Editing a helical minibinder against FlhE

The site on Castellaniella flagellar protein FlhE posed a mixed chemical problem. Its strands offered a tryptophan, small aliphatic side chains and backbone groups available for hydrogen bonding, while the adjoining loops were rich in glycine, proline and charged residues. A binder had to cover the nonpolar patches without leaving polar groups buried and unpaired. The starting point was a helical minibinder of 86 residues.

Target sequence: MRRAGLIPRGAGAAASLALLLAAGAAQAGERAWTRDWVSQGLQAQGRAVAVLYAPGPRDPAVPDSARITRVYASRDYDSSARISTRLCWGSEKGPCVPLEGRSIETGLLRGRAARGPLLLVHRVEGWGGGHPPVFVRGTVTVWFDDGQP

Starting binder sequence: HNLTRSERRAIRRTERKFERLERRMERAIRRLERAGGRAARKLQRVEDLLAPLRIAMELLAGHPGVTLYRNVFGQFRDEFRNIMAQ

This is the structural model for those sequences.
């Protein structure tokens, strides 16, 4: 998206503000994309259900050279079922980090391509008093260096 | 070698399903563009869905997981259906 709305009216003040914004962005060097999804229904104990997370057109641009610095992931569901969730990069066989609770923030995927994809891989470990299907809400946020030092 | 012949066949079938879904979304975009007006929100939602679908297709081709393909196809198909049914 172009910055057309900021360019025409505030040339003098915009120049000062743009320098501050540009200096802040250069100092940070880190951007993020985020995505929310609800899983397909978990129907069977022991059967993995994966949800894929990737940047879309409304996120900041993620160039091919961009690398992950850290990832936040969360999951939530309305059931007494015990559901395990893993955060994986690339595929369900790729590097994975388990969520020990409702959420995780991790640097363990640092250096992987920031376009992902990332996956949340869910598995029912036991139904308890719950019943299929169970739908799991997930959020994934990926921080990345955008290819600048 | 990580994949059996049976797994490769399943992946190819699912890849074809993804390609058909992509074409359906592209056709829907063209129809929604012509419709204008109230279709603008649907159009944006389908465009927002198509971009990550294409990323998924690229990366799944490089890193195929048999179980993954079925779930991810359903994820995008069901959301597309939800958007179009409003």
């Amino acid at each position: 998206m172009r910055r057309a709305g900021l360019i025409p009216r505030g040339a003098g003040a915009a120049a000062s503000l743009a320098l501050l914004l540009a200096a802040g962005a250069a100092q940070a060097g880190e951007r993020a994309w985020t995505r929310d999804w609800v899983s397909q229904g978990l129907q069977a104990q022991g059967r993995a259900v994966a949800v894929l997370y990737a940047p879309g057109p409304r996120d900041p641009a993620v160039p091919d050279s961009a690398r992950i610095t850290r990832v936040y992931a969360s999951r939530d569901y309305d059931s007494s079922a015990r559901i395990s969730t893993r955060l994986c990069w690339g595929s369900e066989k790729g590097p994975c980090v388990p969520l020990e609770g409702r959420s995780i923030e991790t640097g363990l995927l640092r250096g992987r391509a920031a376009r992902g994809p990332l996956l949340l891989v869910h598995r029912v470990e036991g139904w308890g008093g719950g019943h299929p299907p169970v739908f799991v809400r997930g959020t994934v946020t990926v921080w990345f260096d955008d290819g600048q030092p | 070698h990580n994949l059996t012949r049976s797994e490769r066949r399943a992946i190819r079938r699912t890849e074809r399903k993804f390609e058909r879904l992509e074409r359906r979304m592209e056709r829907a975009i063209r129809r929604l563009e012509r419709a204008g007006g109230r279709a603008a929100r649907k159009l944006q939602r389908v465009e927002d869905l198509l971009a990550p679908l294409r990323i998924a297709m690229e990366l799944l081709a490089g890193h195929p997981g048999v179980t993954l393909y079925r779930n991810v196809f359903g994820q995008f198909r069901d959301e597309f259906r939800n958007i179009m049914a409003q």

No experiment stands behind the structures or binding outcomes here; all are computed predictions. Each trial edited the binder and compared the result with the reference, the best design up to that point, beginning with the starting sequence.

Trial 1 made V66→S + Q75→Y, both in helix 3. Against the reference, the variant likely lost on binding by a wide margin, and it could not be placed reliably on the target. V66 had made no lasting contact, but Q75 had lain against target W37 and V51 and hydrogen-bonded to the backbone of target L52. A rigid tyrosine probably could not reproduce that bond in the space a slender glutamine filled.

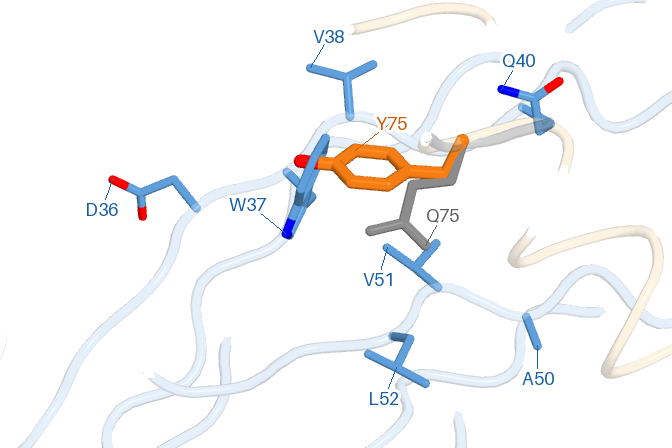
Q75→Y laid onto the reference pose near target W37, V51 and L52, with the old side chain gray, the new one orange and target residues blue. Only one of the repeated predictions is pictured each time, with dashes for its possible hydrogen bonds; only those that persist from model to model count as bonds in the text.

Trial 2 made N71→W + Q75→W. Of the two designs, the better predicted binder was by far the reference. No dependable complex emerged for the variant. Both original amides had hydrogen-bonded to one target strand, N71 to the backbone of A50 and Q75 to that of L52. Two indoles plausibly crowded this close approach and disrupted those bonds.

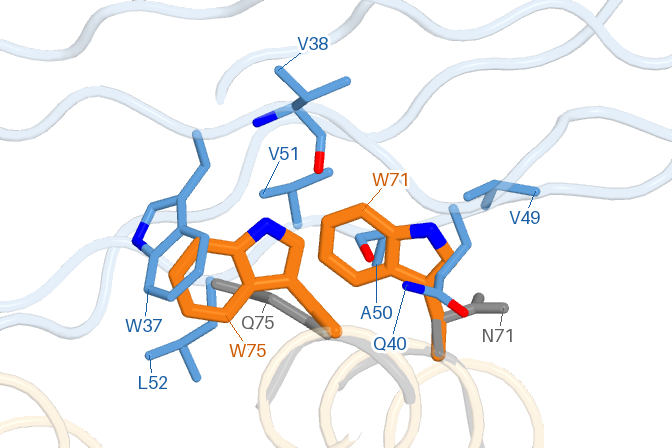
N71→W + Q75→W laid onto the reference pose beside target W37, A50, V51 and L52.

Trial 3 made N2→D + Q44→E + F76→N. These edits were predicted to reduce affinity sharply, and the binding mode became uncertain. N2 had been away from the interface, and Q44 in helix 2 had only grazed target R58. F76 in helix 3 had rested on target W37, so exchanging its ring for a small polar amide seemed the likeliest cost.

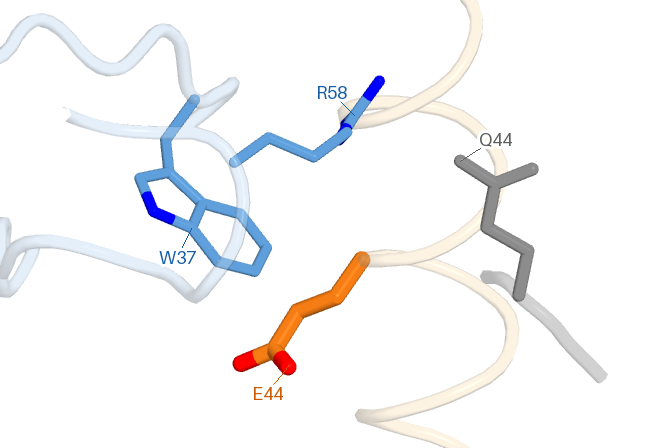
Q44→E laid onto the reference pose, with target W37 and R58.

Trial 4 made N71→F + G74→N in helix 3. The variant likely lost heavily to the reference on binding, with no trustworthy placement. G74 had merely brushed target Q40. Phenylalanine has no side-chain group to take over the hydrogen bond from N71 to the target A50 backbone. As in trial 2, a ring here may have been too bulky, though it was never tried alone.

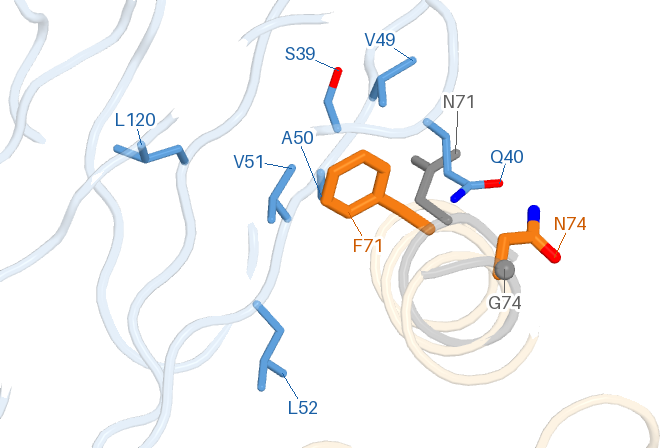
N71→F + G74→N laid onto the reference pose near target Q40, V49 and A50.

Trial 5 made P52→V + F76→N. Between this variant and the reference, the computed preference was strongly for the reference. The variant's position on the target was unresolved. Binder P52, in helix 2, had only skimmed target P55 and G56, so it had little contact to lose. The edit shared with trial 3 again pointed to the loss of the aromatic ring against target W37.

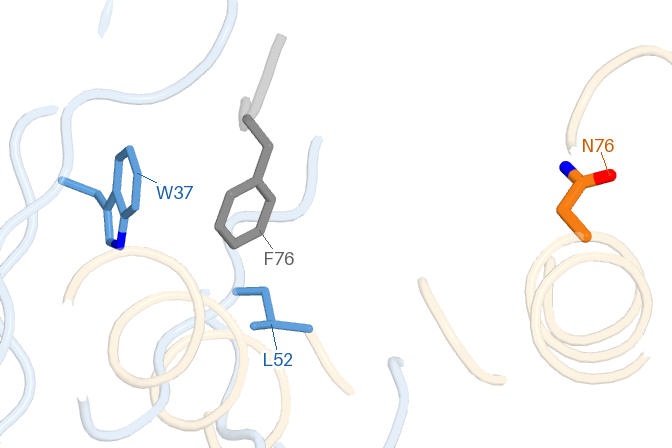
F76→N laid onto the reference pose beside target W37 and L52.

Trial 6 made P52→I + L68→F. The pair was predicted to enhance affinity. Where proline had scarcely reached the target, I52 fitted against target R35, G56 and P57. In helix 3, L68 had touched target S91 and L119, whereas F68 met target A50, E92 and L119. Both larger side chains probably filled space at the interface, and removing a proline may also have steadied helix 2. Their contributions could not be separated, and both were carried forward in the new reference.

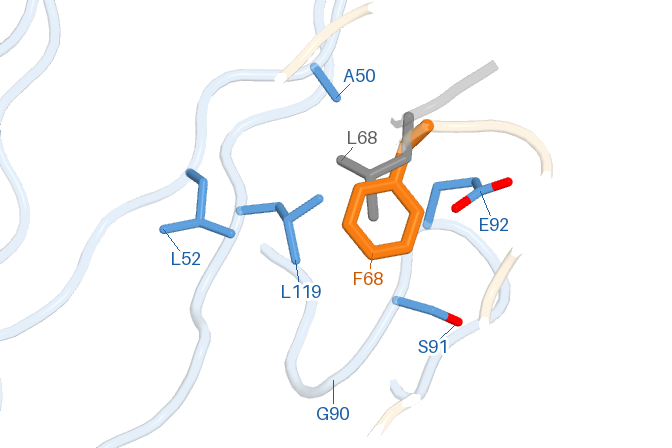
L68→F among target A50, S91, E92 and L119.

Trial 7 made D48→N + L49→A + L59→Y, all in helix 2. Against the new reference, the variant likely lost badly on binding. N48 stayed beside target P57 but gave up the salt bridge to target R58, and alanine at 49 no longer reached target W37. Y59 kept contact with target G116 and P117 and added a hydrogen bond to the G116 backbone, but left target R115.

The binder also shifted. Its I55 and A56 gained contact with target A54 and L52, respectively, while its I52 left target P57, its L60 left target L52, and its E58 lost the salt bridge to target R115. The new contacts apparently did not repay these losses.

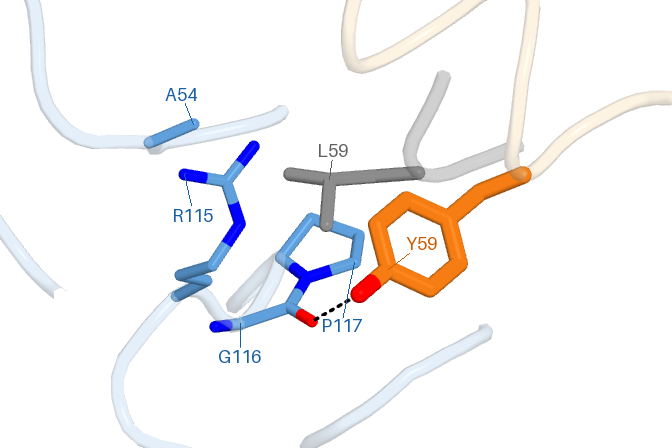
L59→Y beside target R115, G116 and P117.

Trial 8 made Q44→M + E58→A + E79→D. The better modelled binder was the reference, by a large margin, and the variant had no well-defined pose. In the reference, Q44 lay along target R58, E58 in helix 2 paired with target R115, and E79 in helix 3 leaned on target W37. Alanine removed the charge needed for that pairing, and the shorter aspartate may have fallen short of the tryptophan.

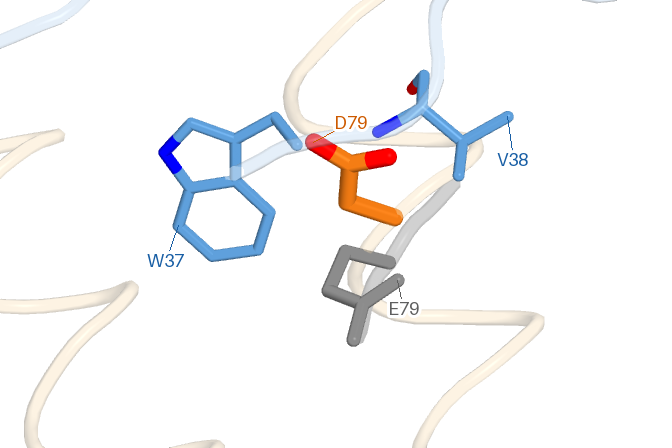
E79→D laid onto the reference pose near target W37 and V38.

Trial 9 made L59→I + H63→R. The edits were expected to reduce affinity greatly. L59 had spanned target R115, G116 and P117, but its β-branched isomer touched only P117. H63, in the loop between helices 2 and 3, had nestled against target W89, G90 and P117; arginine exchanged this for a hydrogen bond to the G90 backbone. These target loops seemed to reward a close shape match more than an added polar bond.

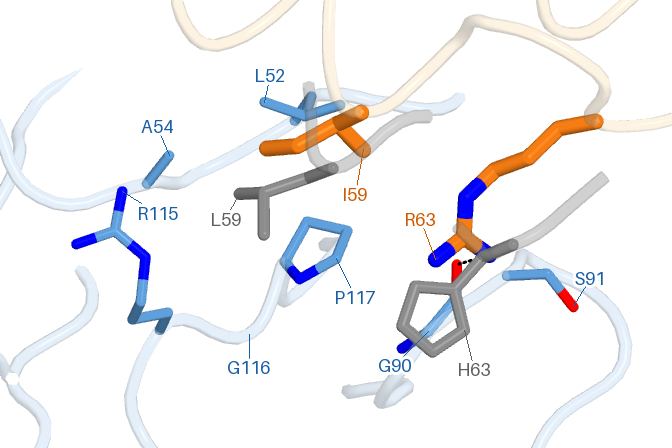
L59→I + H63→R near target G90, R115, G116 and P117.

Trial 10 made I55→A + L60→A in helix 2. The variant likely bound far less well than the reference. I55 had lightly touched target A54, P55 and R115, L60 had rested against target L52, and neither alanine held any contact. Binder I52 also lost target P57, and binder E58 and L59 lost target R115. The two larger side chains may therefore have helped seat the helix for their neighbors.

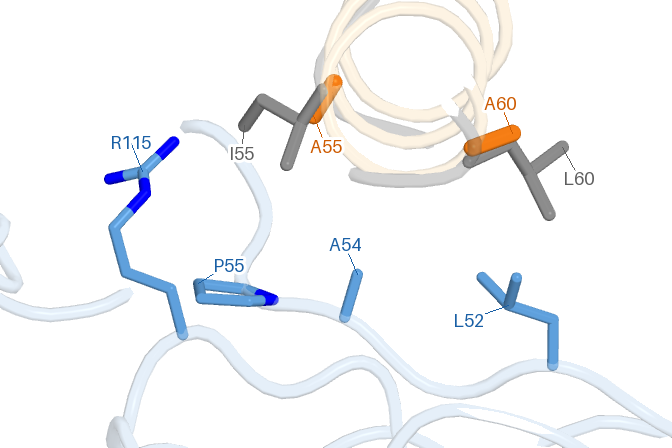
I55→A + L60→A with target L52, A54, P55 and R115.

Trial 11 made H63→N + T67→I. Of the two designs, the reference was the better predicted binder, though by less than in trial 10. Like arginine before it, N63 hydrogen-bonded to the target G90 backbone but lost the histidine's fit against target W89, G90 and P117. In helix 3, T67 had hydrogen-bonded to target E92, whereas isoleucine, lacking a hydroxyl, made no lasting contact. Either loss could have contributed.

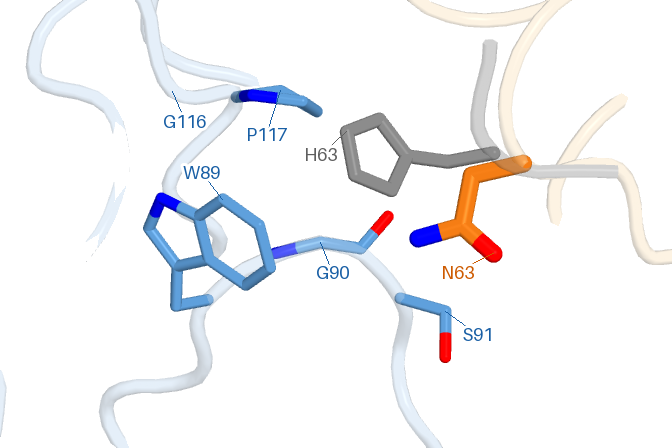
H63→N beside target W89, G90 and P117.

Trial 12 made Q44→N + D48→E + I52→V. These conservative edits were predicted to reduce affinity. E48 kept both the contact with target P57 and the salt bridge to target R58, and added a bridge to target R35. However, N44 now only grazed target R58, and V52 made just glancing contacts where isoleucine had fitted against target R35, G56 and P57. Shortening two side chains apparently cost more than the added charge pair returned.

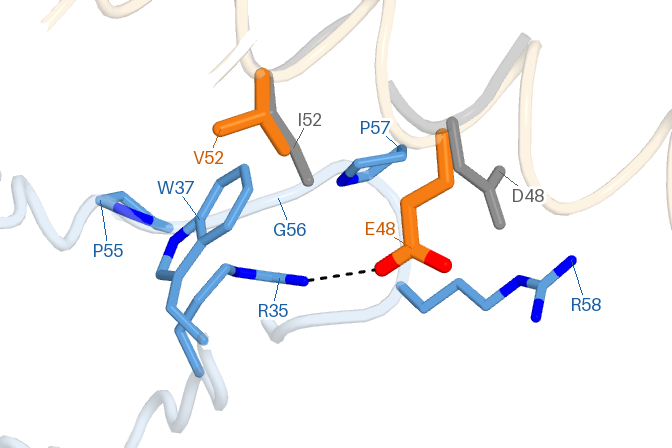
D48→E + I52→V near target R35, G56, P57 and R58.

Trial 13 made E58→Q + E79→L. Against the reference, the variant likely lost by a wide margin on binding, and no reliable arrangement was found. Glutamine kept roughly the shape of E58 but lacked the charge that paired with target R115, echoing trial 8. Leucine might have been expected to suit target W37, where E79 had lain, but its own effect could not be read from this pair.

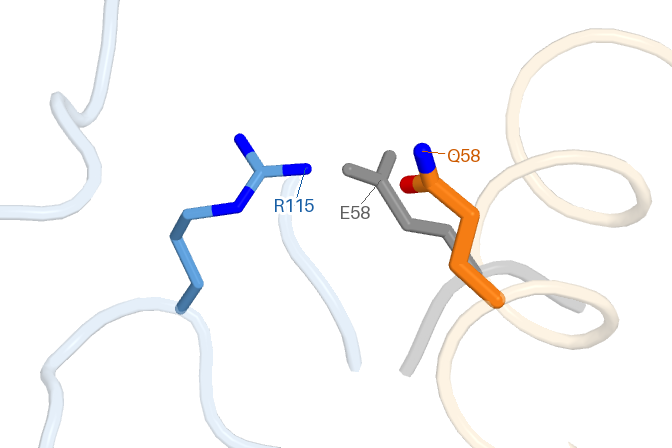
E58→Q laid onto the reference pose beside target R115.

Trial 14 made T4→S + N71→D + G74→E. This time the better predicted binder of the two was the variant. Position 4 stayed clear of the target, and E74 brushed target Q40 much as glycine had. D71 preserved the contacts with target V49 and A50 and the hydrogen bond to the A50 backbone, while both positions 71 and 78 lost hydrogen bonds to target Q40.

The contacts did not explain the gain. Aspartate did retain the compact, hydrogen-bonding character that the aromatic replacements lacked, and glutamate generally favors a helix more than glycine does, but no edit was isolated. All three were carried forward in the new reference.

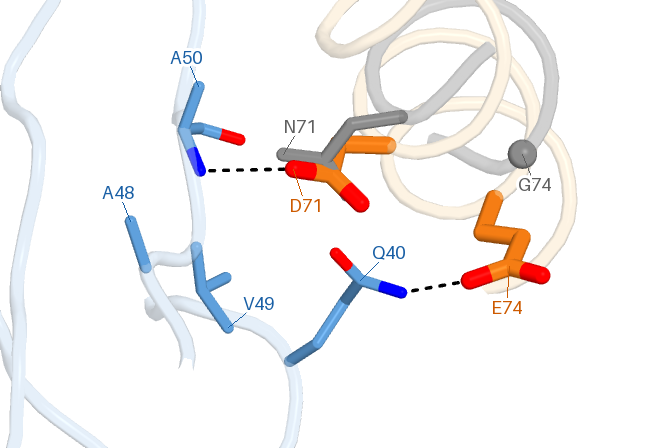
N71→D + G74→E near target Q40, V49 and A50.

Trial 15 made L49→Q + E58→I + F76→W. The set was predicted to reduce affinity severely and left the complex poorly defined. Binder L49 and F76 had both touched target W37; one became polar and the other larger. Isoleucine at 58 removed a possible repulsion from nearby target D64, but also the charge that bridged to target R115. Any of the three could have been responsible.

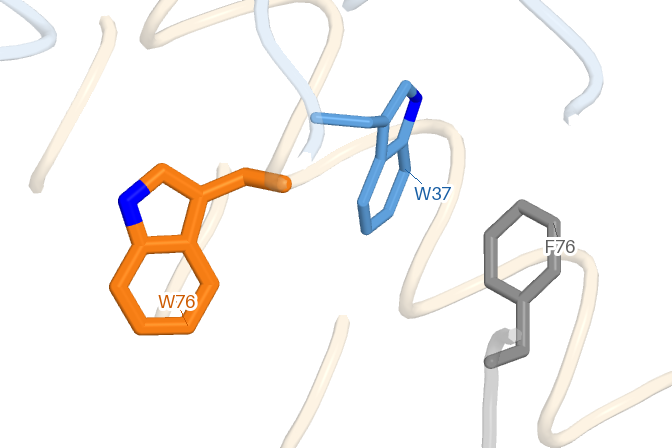
F76→W laid onto the reference pose beside target W37.

Trial 16 made R45→E + I55→E in helix 2. The variant likely lost heavily to the reference on binding. Position 45 had no lasting target contact before or after. E55 replaced the light touch of isoleucine with a salt bridge to target R115, but binder Q44 no longer lay along target R58, and binder H63 left target W89 and G90. The added negative charge may have disturbed the seating of both helix and loop.

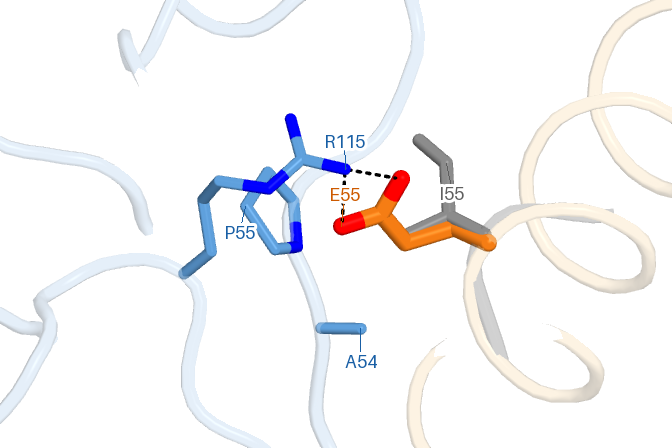
I55→E near target A54, P55 and R115.

Trial 17 made N2→H + I55→E + N82→Y. The reference was by far the better predicted binder of the two, and the variant had no credible placement. Neither N2 nor N82 had been in regular contact with the target, which cast suspicion on E55. Together with trials 10 and 16, this suggested that a sizeable nonpolar side chain suited the spot beside target A54 and P55.

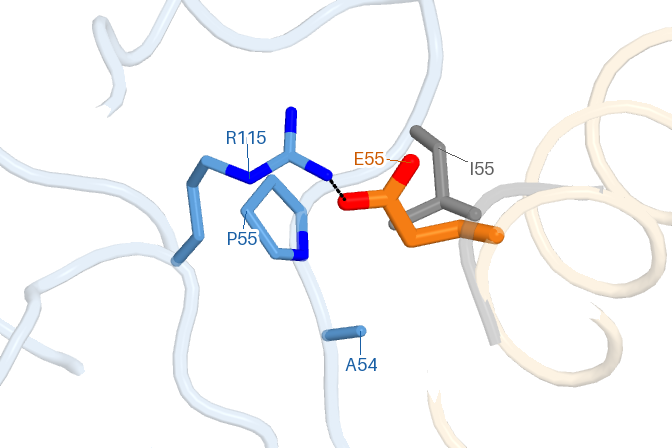
I55→E with target A54, P55 and R115.

Trial 18 made R41→K + E74→P + F76→W. The edits were expected to reduce affinity steeply, and the binding geometry was uncertain. R41 had been off the interface and E74 at its edge, by target Q40. Proline, lacking a backbone NH, may have distorted helix 3 just before Q75. Tryptophan at 76 may also have been too large against target W37, as in trial 15.

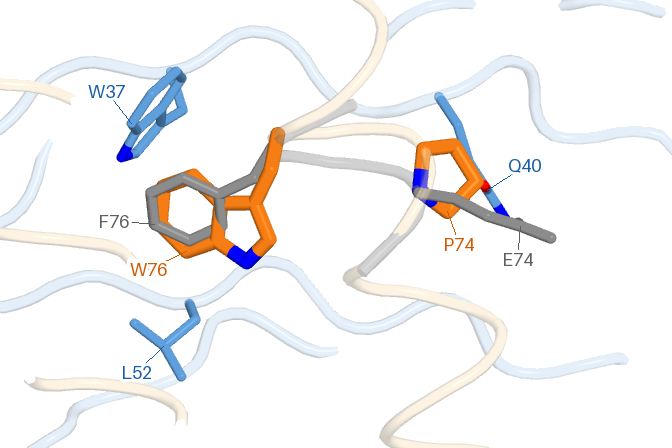
E74→P + F76→W laid onto the reference pose near target W37, Q40 and L52.

Trial 19 made D48→S + I52→V + D78→P. Against the reference, the variant likely lost by a large margin on binding. S48 hydrogen-bonded to target R35 but gave up target P57 and the salt bridge to target R58. V52 again made only glancing contacts, and P78 lost the aspartate's faint touch on target Q40 while probably straining helix 3.

The binder moved, bringing its I55 against target P117 and its D71 into a salt bridge with target R47. Its Q44 lost a hydrogen bond to target R58, and its E58 and L59 both left target R115. As in trial 7, removing the charge at 48 coincided with a displaced interface.

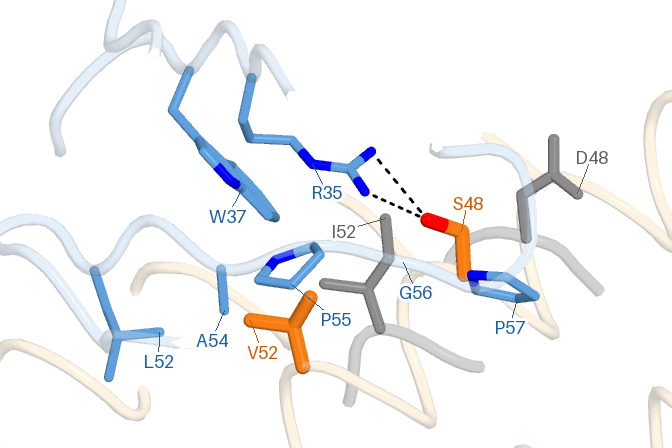
D48→S + I52→V among target R35, L52, P55 and P57.

The best design overall was the trial 14 variant, carrying T4→S + P52→I + L68→F + N71→D + G74→E. It was predicted to bind far better than the starting design, and its interface was modelled with confidence.

Final binder sequence: HNLSRSERRAIRRTERKFERLERRMERAIRRLERAGGRAARKLQRVEDLLAILRIAMELLAGHPGVTFYRDVFEQFRDEFRNIMAQ

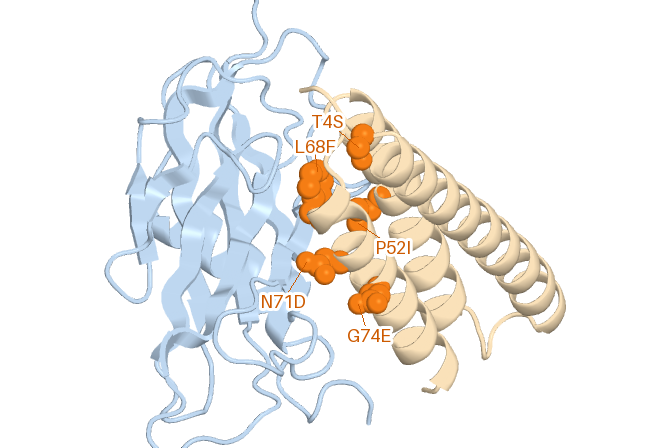
The whole final complex, with the target pale blue, the binder pale orange and the side chains that differ from the start as orange spheres.

The predictions favored a binder that met the target strands with closely fitted side chains. Binder L49, F76, Q75 and E79 gathered around target W37, while binder L60 and V72 covered target L52 and F68 sat against target S91 and L119. Hydrogen bonds to the strand backbone came from a compact aspartate at 71 and a glutamine at 75.

Along the target loops, the predictions favored isoleucine at binder position 52 against target R35, G56 and P57, with A51 also beside that proline. They favored isoleucine at 55, leucine at 59 across target R115 to P117, and histidine at 63 against target W89, G90 and P117. Acidic side chains at 48 and 58 paired with target R58 and R115, respectively, and glutamine at 44 gave further contact with target R58.

The predictions disfavored designs with aromatics at 71 or 75, asparagine or tryptophan at 76, no charge at 48 or 58, smaller side chains at 49, 52, 55 or 60, glutamate at 55, or proline in helix 3. New hydrogen bonds and salt bridges did not rescue variants that lost their close fit elsewhere. Because every trial combined edits, these preferences remain inferences, firmest where the same pattern recurred.